Biochemist: This site mixes greasy helical surfaces with charged side chains, so a binder has to cover the first without stranding the second. The target is a DUF4062 domain-containing protein from Alcanivoracaceae, or possibly one domain of it.

Target sequence: MSATANKCYQAFISATFPDMRGARQALMPPMLASGLIPTGLDSAAAECNTLLPVIQTLIDSSDYFILIVGGRYGTLSPMGLSEIHREYIFAATKRKPIIAFIHDNPSELSEAQREPTREGQVRRDDFVRLLEEKVVCYRWSTEAGLNALAGKVIPNFIRDHQAVGWVRADQVGEGLGASSEALKARIEMLEKEREEAFNQARPPLRTLARGGDRVALDYSCNVYEGGDCKLATVTTKISWDQAFSCVAPLMLNPVAESVLQKALEGFIGRKALGDVQADFPRAHAVRNVVLATHAFNQVKIHLRALGLINRSAEKDSRGLPLWQLTAHGDNTMSQVMAVKRSVKV

Starting 94-residue minibinder: SKELKELRKKYKGMGNEELAERLLFIAYKVEIMKNKEEYERPYNSVKVILDVYEERKKDEKLKERFEEKLEKARKDRSALIELIGELMKELLND

Predicted complex (target, then binder):
């Protein structure tokens, strides 16, 4: 039995008017077959600079955003954006799932379906380039081809992007009420289990320095000043996030301690000139950074205490220990280091 | 600064819908920017809009709610987009 049999989903279709009327119509059968109710403006209003309260009402209530790009960018608003571009930015800012169907060859379209000026054609092409960087895009040439393409890709798009959906008001009290009660109980149980696991696994993490908290590390190095080379002992401060970030990518598979130490020394070396500036104001280079044994051990032990790394069951060929990320360490690495999109969609 | 004072004067003359339209355009600018040196201008524009709106409302709970979000947005592009979306919602629902 499908628990979602009583749900429907709304999908806002964004397209220029009237040139994309046929393309909009080609999408409707595969959308309906996938359980999507088409919404959006299919009138002269799609050419107008629609007020934001209207855009908010139409797009915010939609579960999905579907963009059709033909040969036109559209009429510019006073601020220089077409209506489809404004709608796209609003949907992206609200983190709606977005899929785009982009015409492959605008030169095959009629004159009424293309931008009449070179400037308009450039704006369309720039918008297409932006979409291809930011959202899932597919190319189409004919309305029949678009119909077939949509039938293939929309089911995958829906499966990959779960949405809230809509039910009839008279079904809210029984189905959703019971589901809501069960979900609340489950959330409460999981929060309790998380709290208990957190308190039992190791010293309470709330008492340990972490993240932006800093650690002082001692190292030795060669300082080059005016042609002289001098041995120095230096203390630097870095954050725990910095210490973790420089070693974490190396532990996707188990690695030796020496690899971790060398990575930390490399990171310190890139900032070492600043560390020695007070004692060596004319220094131009620092080389041969060697982290003190106690400093490296402190980092290693503390990252383990934070639950970010652990010893591997594997040993190297000489029986020496290897280190790897824990599951928590892997997640933390992703949160701290991953390259994020400029807009979450 | 002279540019920030002019921007503040301009935004003080705008109603809530106009400010929301400006925020939408700022979101567009953030979407297309390629480097961190371009980040300061959109961030400052959002900050000024928020300051103007907070002055109109004279609501300490509003100021407290947005203070942390503004701090996160200073260096995080996705946090700035979140702030823009929330401020637009506040302006349009006021």
């Amino acid at each position: 039995m499908s628990a979602t049999a009583n749900k429907c989903y709304q999908a806002f279709i964004s397209a220029t008017f009237p040139d994309m009327r046929g393309a909009r119509q080609a999408l409707m059968p595969p959308m309906l077959a996938s359980g999507l109710i088409p919404t959006g403006l299919d009138s002269a209003a799609a050419e107008c600079n629609t007020l934001l309260p209207v855009i908010q009402t139409l797009i915010d209530s939609s579960d999905y955003f579907i963009l059709i790009v033909g040969g036109r960018y559209g009429t510019l608003s006073p601020m220089g954006l077409s209506e489809i571009h404004r709608e796209y930015i609003f949907a992206a800012t609200k983190r709606k799932p977005i899929i785009a169907f982009i015409h492959d060859n605008p030169s095959e379209l009629s004159e009424a379906q293309r931008e009449p000026t070179r400037e308009g054609q450039v704006r369309r092409d720039d918008f297409v380039r932006l979409l291809e960087e930011k959202v899932v895009c597919y190319r189409w040439s004919t309305e029949a081809g678009l119909n077939a393409l949509a039938g293939k890709v929309i089911p995958n798009f829906i499966r990959d992007h779960q949405a809230v959906g809509w039910v009839r008001a008279d079904q809210v009290g029984e189905g959703l009420g019971a589901s809501s009660e069960a979900l609340k109980a489950r959330i409460e149980m999981l929060e309790k289990e998380r709290e208990e696991a957190f308190n039992q696994a190791r010293p309470p993490l709330r008492t340990l320095a972490r993240g932006g908290d800093r650690v002082a590390l001692d190292y030795s190095c060669n300082v080059y000043e005016g042609g002289d080379c001098k041995l120095a002992t230096v203390t630097t401060k870095i954050s725990w996030d910095q210490a973790f970030s420089c070693v974490a990518p190396l532990m996707l598979n188990p690695v030796a301690e020496s690899v971790l130490q060398k990575a930390l020394e490399g990171f310190i070396g890139r900032k070492a000139l600043g560390d020695v500036q007070a004692d060596f104001p004319r220094a131009h280079a620092v080389r041969n950074v060697v982290l003190a044994t106690h400093a490296f051990n402190q980092v290693k032990i503390h990252l383990r205490a934070l639950g970010l790394i652990n010893r591997s069951a594997e040993k190297d060929s000489r029986g020496l220990p290897l280190w790897q990320l824990t599951a928590h360490g892997d997640n933390t690495m992703s949160q701290v280091m991953a390259v994020k999109r400029s807009v979450k969609v | 600064s002279k540019e920030l004072k002019e921007l503040r004067k301009k935004y003080k003359g705008m109603g809530n819908e106009e400010l929301a339209e400006r925020l939408l355009f700022i979101a567009y600018k953030v979407e297309i920017m390629k480097n961190k040196e371009e980040y300061e201008r959109p961030y400052n524009s959002v900050k000024v809009i928020l300051d103007v709106y907070e002055e109109r409302k004279k609501d300490e709970k509003l100021k407290e709610r947005f203070e942390e979000k503004l701090e996160k947005a200073r260096k995080d592009r996705s946090a700035l987009i979140e702030l823009i979306g929330e401020l637009m919602k506040e302006l349009l629902n006021d």

How do the two meet?

Structural biologist: The binder mainly presents its second and fifth helices. All the structures and binding outcomes here come from computer prediction rather than measurement.

Biochemist: The first candidate is E31L. What does the binder's Glu31 touch?

Structural biologist: From helix 2, it hydrogen-bonds to the target's Tyr88, lies against Ile89, Leu130 and Lys134, and shares a backbone hydrogen bond with Lys134. The swap is predicted to be very harmful. No reliable binding arrangement emerges, perhaps because this version of the binder depends on the carboxylate to position it.

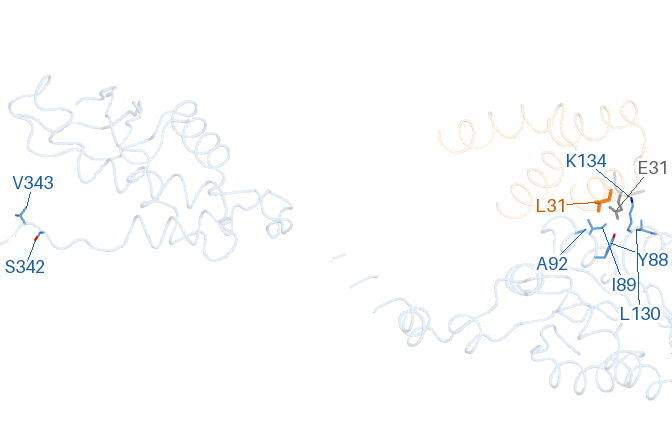
E31L beside target Tyr88, Ile89, Leu130 and Lys134, with the old side chain gray, the new one orange and target residues blue. Dashes in these pictures mark polar contacts in a single prediction; only those that persist from model to model count as bonds in the text.

Biochemist: What about E31L together with K34R?

Structural biologist: The binder's Lys34, in a loop, forms a salt bridge with the target's Glu133. This candidate ranks far lower than the start, again with its placement uncertain. Arginine keeps the positive charge but evidently cannot make up for Leu31.

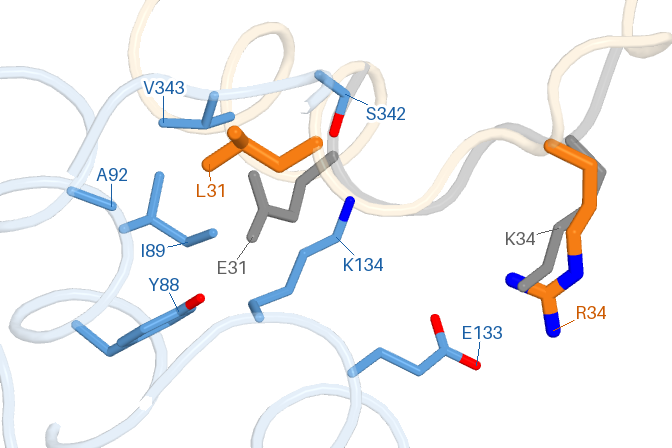
E31L and K34R, overlaid on the earlier design's pose, near target Tyr88, Glu133 and Lys134.

Biochemist: And R22M with Y28H?

Structural biologist: Both are on helix 2, where Arg22 rests on the target's Met79 and Tyr28 on its Leu81, His85 and Ile89. Predicted affinity rises, making this the running best. Met22 keeps the Met79 contact, while His28 still meets Leu81 and Ile89 and adds a hydrogen bond to His85. An uncharged neighbor may suit Met79, and the smaller ring may line up a polar atom with His85, but neither swap can be credited separately.

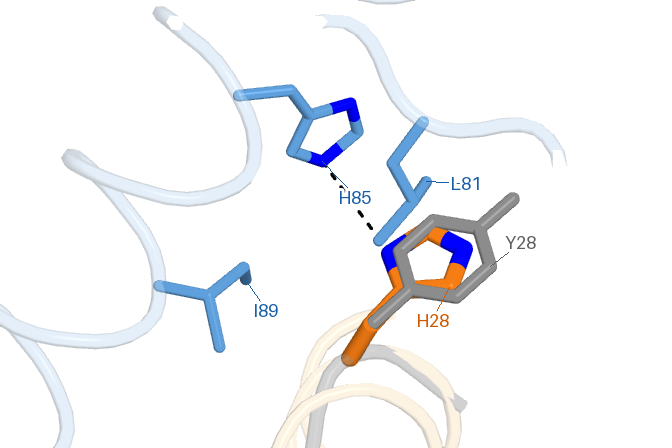
Y28H with target Leu81, His85 and Ile89.

Biochemist: With those carried forward, how does E21I plus A27E fare?

Structural biologist: The binder's Glu21 leans on the target's Leu52 and forms a salt bridge with Arg86. Ala27, on the same binder helix, only grazes Ile89 and Thr93. Predicted affinity falls steeply, and the binder finds no convincing position. Isoleucine cannot pair with Arg86, and Glu27 may bring a charge too near Ile89. Either could be responsible.

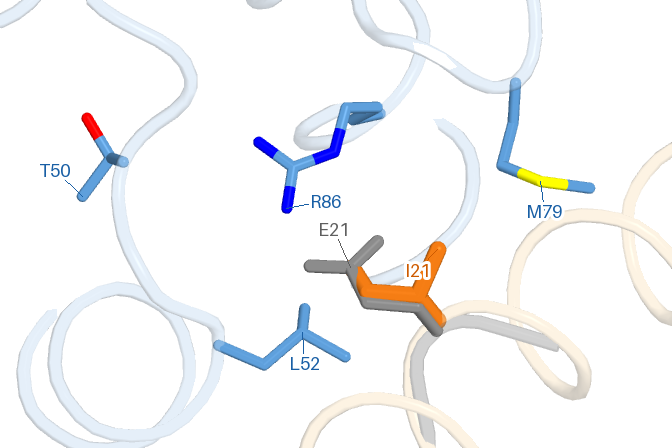
E21I, overlaid on the earlier design's pose, with target Leu52, Met79 and Arg86.

Biochemist: What does F25Y do?

Structural biologist: Phe25, in helix 2, sits against the target's Met79 and Leu81. The swap is predicted to be harmless but brings no gain, so it is not kept. Tyr25 holds on to Met79 and lets go of Leu81. The ring probably does the useful work, with the hydroxyl adding little.

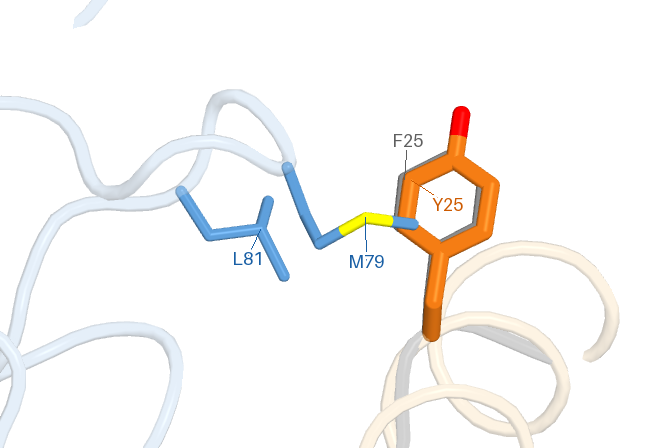
F25Y next to target Met79 and Leu81.

Biochemist: How about E21K with E82Q?

Structural biologist: Glu21 has its Leu52 contact and Arg86 salt bridge, while the binder's Glu82, on helix 5, just brushes the target's Arg95. The pair ranks far below the running best and yields no trustworthy complex. Lysine would face Arg86 with a like charge, a plausible cause, though removing an acid near Arg95 could also contribute.

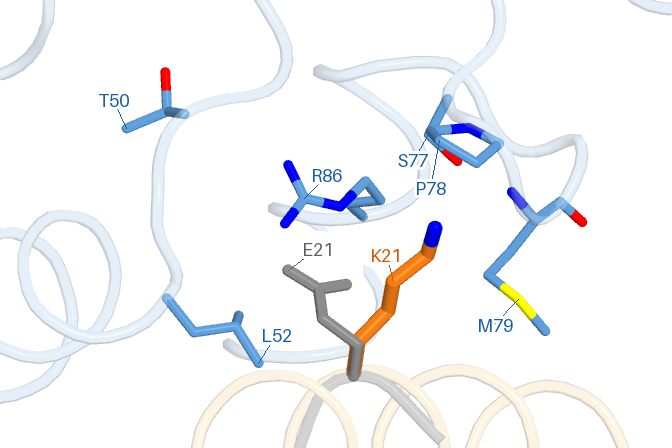
E21K, overlaid on the earlier design's pose, near target Leu52 and Arg86.

Biochemist: Suppose the running best takes E31L and I32V.

Structural biologist: Here Glu31 hydrogen-bonds to the target's Tyr88, nestles among Tyr88, Leu130 and Lys134, and has its backbone bond to Lys134. Its helix neighbor Ile32 touches Leu130. Predicted affinity is about unchanged, and the running best stays. Leu31 retains only the backbone bond, and the shorter Val32 still reaches Leu130, which may be all that position needs.

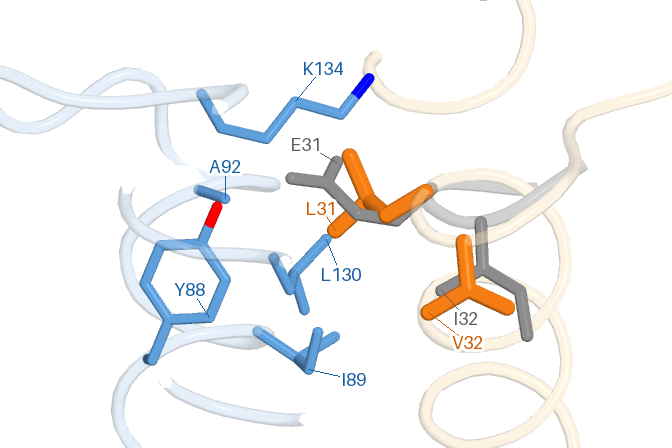
E31L and I32V with target Tyr88, Leu130 and Lys134.

Biochemist: And E31L alone on the running best?

Structural biologist: It replaces the same glutamate between the target's Tyr88 and Lys134. The candidate ranks about level and is not adopted. Leu31 meets Ile89 and keeps the backbone bond, and the binder's Lys34 regains its salt bridge to Glu133. Since this swap costs the starting design so much, I infer that Met22 and His28 steady the interface enough to tolerate it.

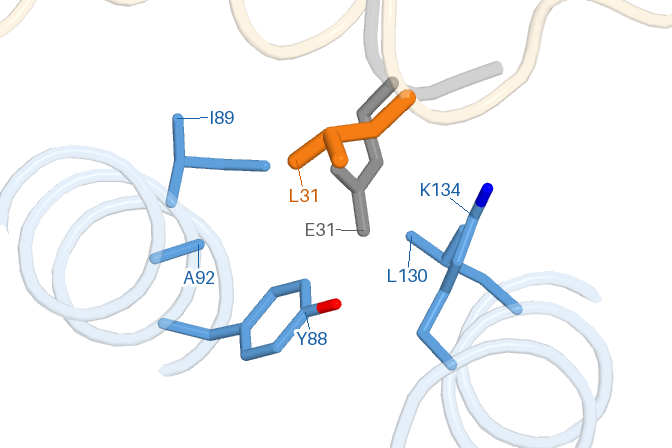
E31L among target Tyr88, Ile89, Leu130 and Lys134.

Biochemist: What happens with A20P?

Structural biologist: Ala20, within helix 2, is only in glancing contact with the target's Leu52. Predicted affinity drops sharply. Pro20 has no lasting target contact, and the binder's Glu17, Met88 and Asn93 lose their respective partners, Pro53, Thr93 and Gln56. Proline lacks the backbone hydrogen a helix needs, so a local distortion may spread across the interface.

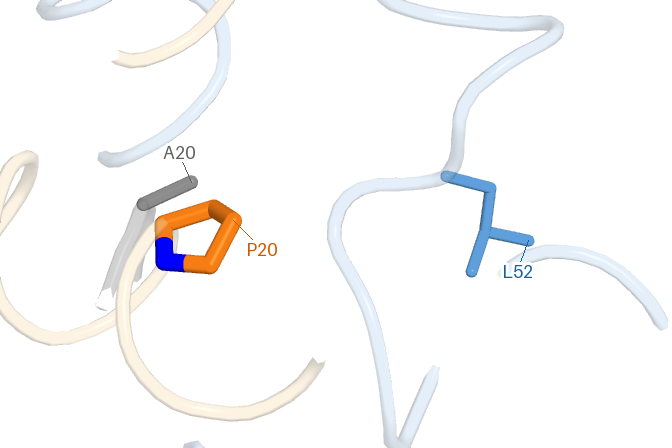
A20P beside target Leu52.

Biochemist: And A20W?

Structural biologist: That puts a large ring in place of the small methyl near the target's Leu52. It is predicted to be very harmful. Trp20 hydrogen-bonds to Gln56 and the binder's Lys89 pairs with Asp60, but binder residues Glu17, Glu21 and Met88 come away from Pro53, Leu52 and Thr93. The ring probably crowds a tight spot, and new bonds do not compensate.

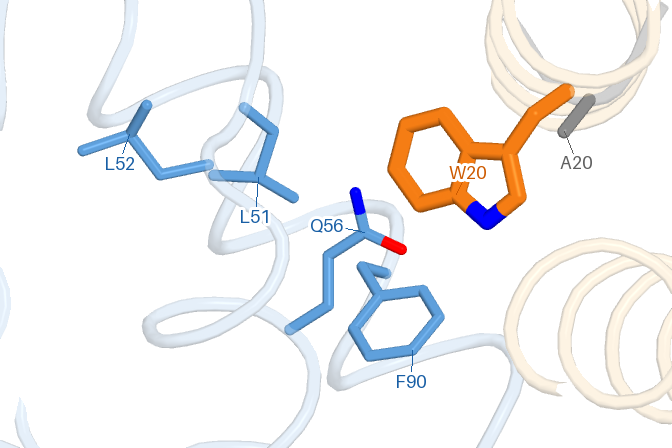
A20W with target Leu52, Gln56 and Phe90.

Biochemist: How does E21D with E31Q come out?

Structural biologist: These change two binder acids, Glu21 at the target's Leu52 and Arg86, and Glu31 at Tyr88, Leu130 and Lys134. The candidate ranks much lower. Asp21 preserves the salt bridge but loses Leu52, and Gln31 keeps just the backbone bond. Shortening one acid and neutralizing the other may loosen helix 2 in two places.

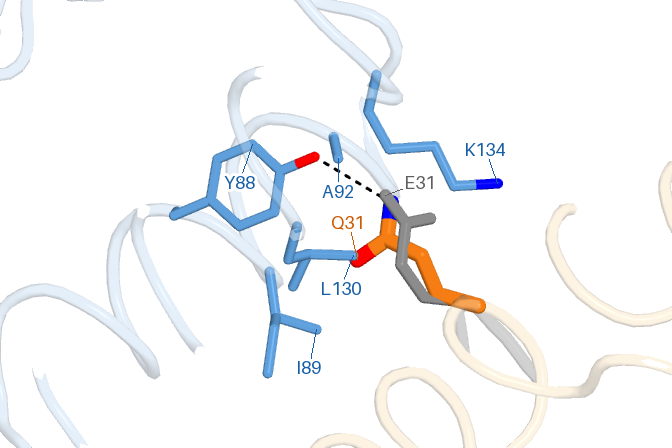
E31Q near target Tyr88, Leu130 and Lys134.

Biochemist: What about E17D with G85P?

Structural biologist: Glu17, on helix 2, touches the target's Pro53, and Gly85, on helix 5, skims Thr93 and Lys94. Together the swaps are predicted to be harmless, without displacing the running best. Asp17 moves to Thr50, and Pro85 settles against Thr93 and Lys94. The binder's Glu21 trades Leu52 for Asn49, Thr50 and a hydrogen bond to the Leu51 backbone. Its Met88 leaves Thr93, and its Arg77 moves away from the like-charged Lys134. Gains and losses seem to cancel.

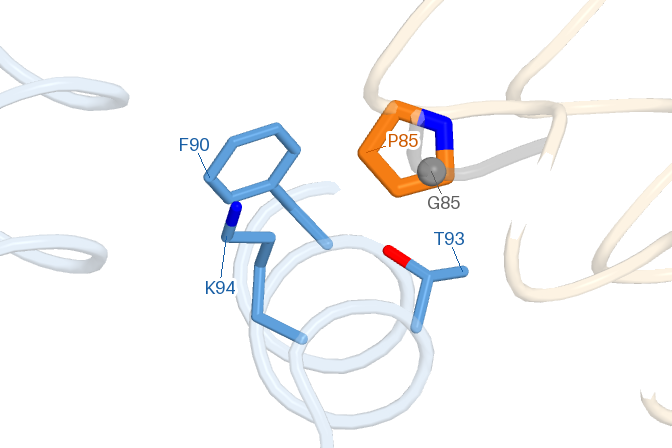
G85P with target Phe90, Thr93 and Lys94.

Biochemist: And E31Q by itself?

Structural biologist: Glutamine has roughly the shape of the glutamate lying against the target's Tyr88, Leu130 and Lys134, without the charge. Predicted affinity falls, though less than when E21D accompanies it, suggesting that Asp21 carries its own cost. Gln31 keeps both hydrogen bonds and still touches Tyr88 and Leu130, but its packing with Lys134 goes, as does the bond from binder His28 to target His85. Lost charge cannot be the whole explanation, because leucine is tolerated in this background.

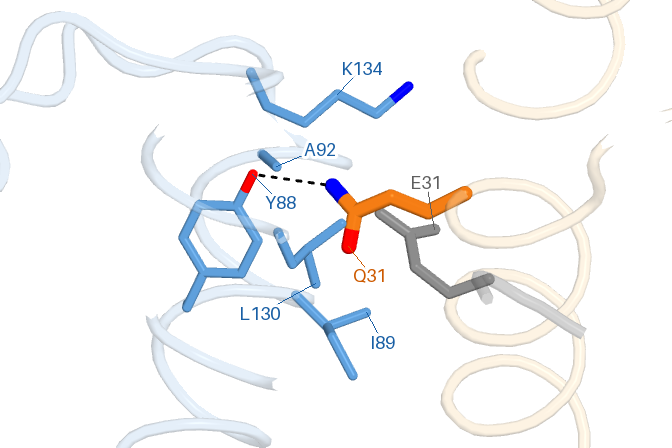
E31Q with target Tyr88, Ile89, Leu130 and Lys134.

Biochemist: What does E31R give?

Structural biologist: It reverses the charge of that same binder residue, Tyr88's hydrogen-bond partner. The candidate ranks far lower, with no dependable docked structure. A long, positive side chain next to the target's Lys134 probably brings both repulsion and crowding.

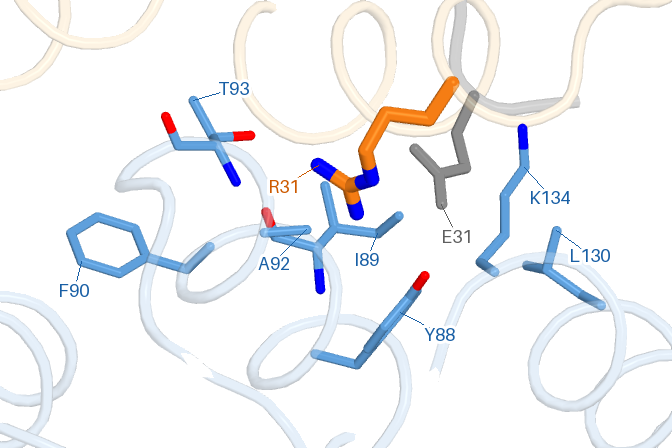
E31R, overlaid on the earlier design's pose, near target Tyr88, Leu130 and Lys134.

Biochemist: And I81M?

Structural biologist: Ile81, on helix 5, rests against the target's Thr93. The swap is predicted to be helpful and becomes the running best. Met81 reaches Ala92 as well as Thr93, and the binder's Lys34 and Lys89 gain salt bridges to Glu133 and Asp60. The longer, unbranched side chain probably fits this surface better and may help the whole binder settle.

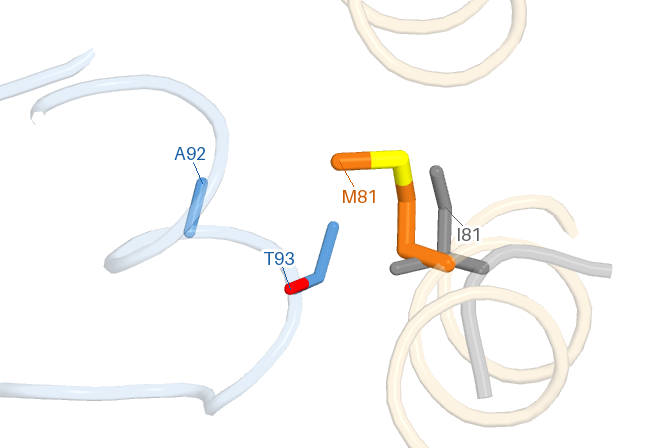
I81M against target Ala92 and Thr93.

Biochemist: Which design is best overall?

Structural biologist: The one carrying R22M, Y28H and I81M, which ranks higher than the start and has a confidently predicted interface.

Its sequence is: SKELKELRKKYKGMGNEELAEMLLFIAHKVEIMKNKEEYERPYNSVKVILDVYEERKKDEKLKERFEEKLEKARKDRSALMELIGELMKELLND

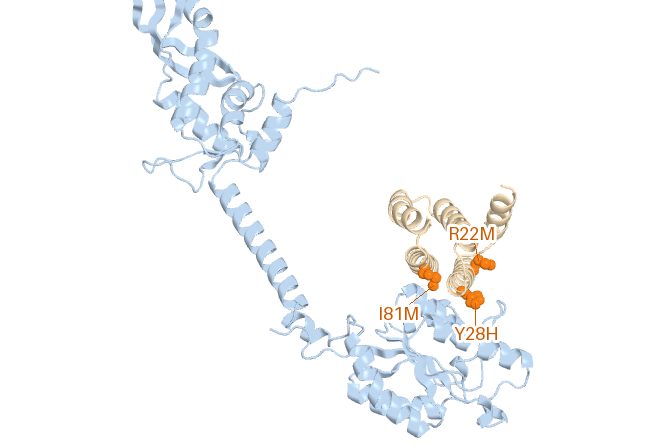
The final complex, with the target pale blue, the binder pale orange and the side chains that differ from the start as orange spheres.

Biochemist: So what does this target want from a binder?

Structural biologist: The predictions favor a nonpolar core with matched polar partners around it. On helix 2, Leu24 covers the target's Arg86, Ile89 and Phe90, an aromatic ring at 25 meets Met79, and a branched nonpolar residue at 32 meets Leu130. Met22 and His28 are favored as a pair. On helix 5, methionine at 81 spans Ala92 and Thr93. Met88 and Leu92 cover Phe90 and the Leu52 region, though, like Leu24, they are never varied.

For polar partners, the predictions favor Glu21 facing the target's Arg86, although every swap there comes with a second one. Glutamate is the safest choice at 31, with leucine tolerated only in the background containing Met22 and His28. The binder's Lys34, Glu82 and Lys89 complement Glu133, Arg95 and Asp60. Keep position 20 small and helix-friendly, avoiding proline and tryptophan. Avoid glutamine and arginine at 31, and be wary of any positive charge facing Arg86.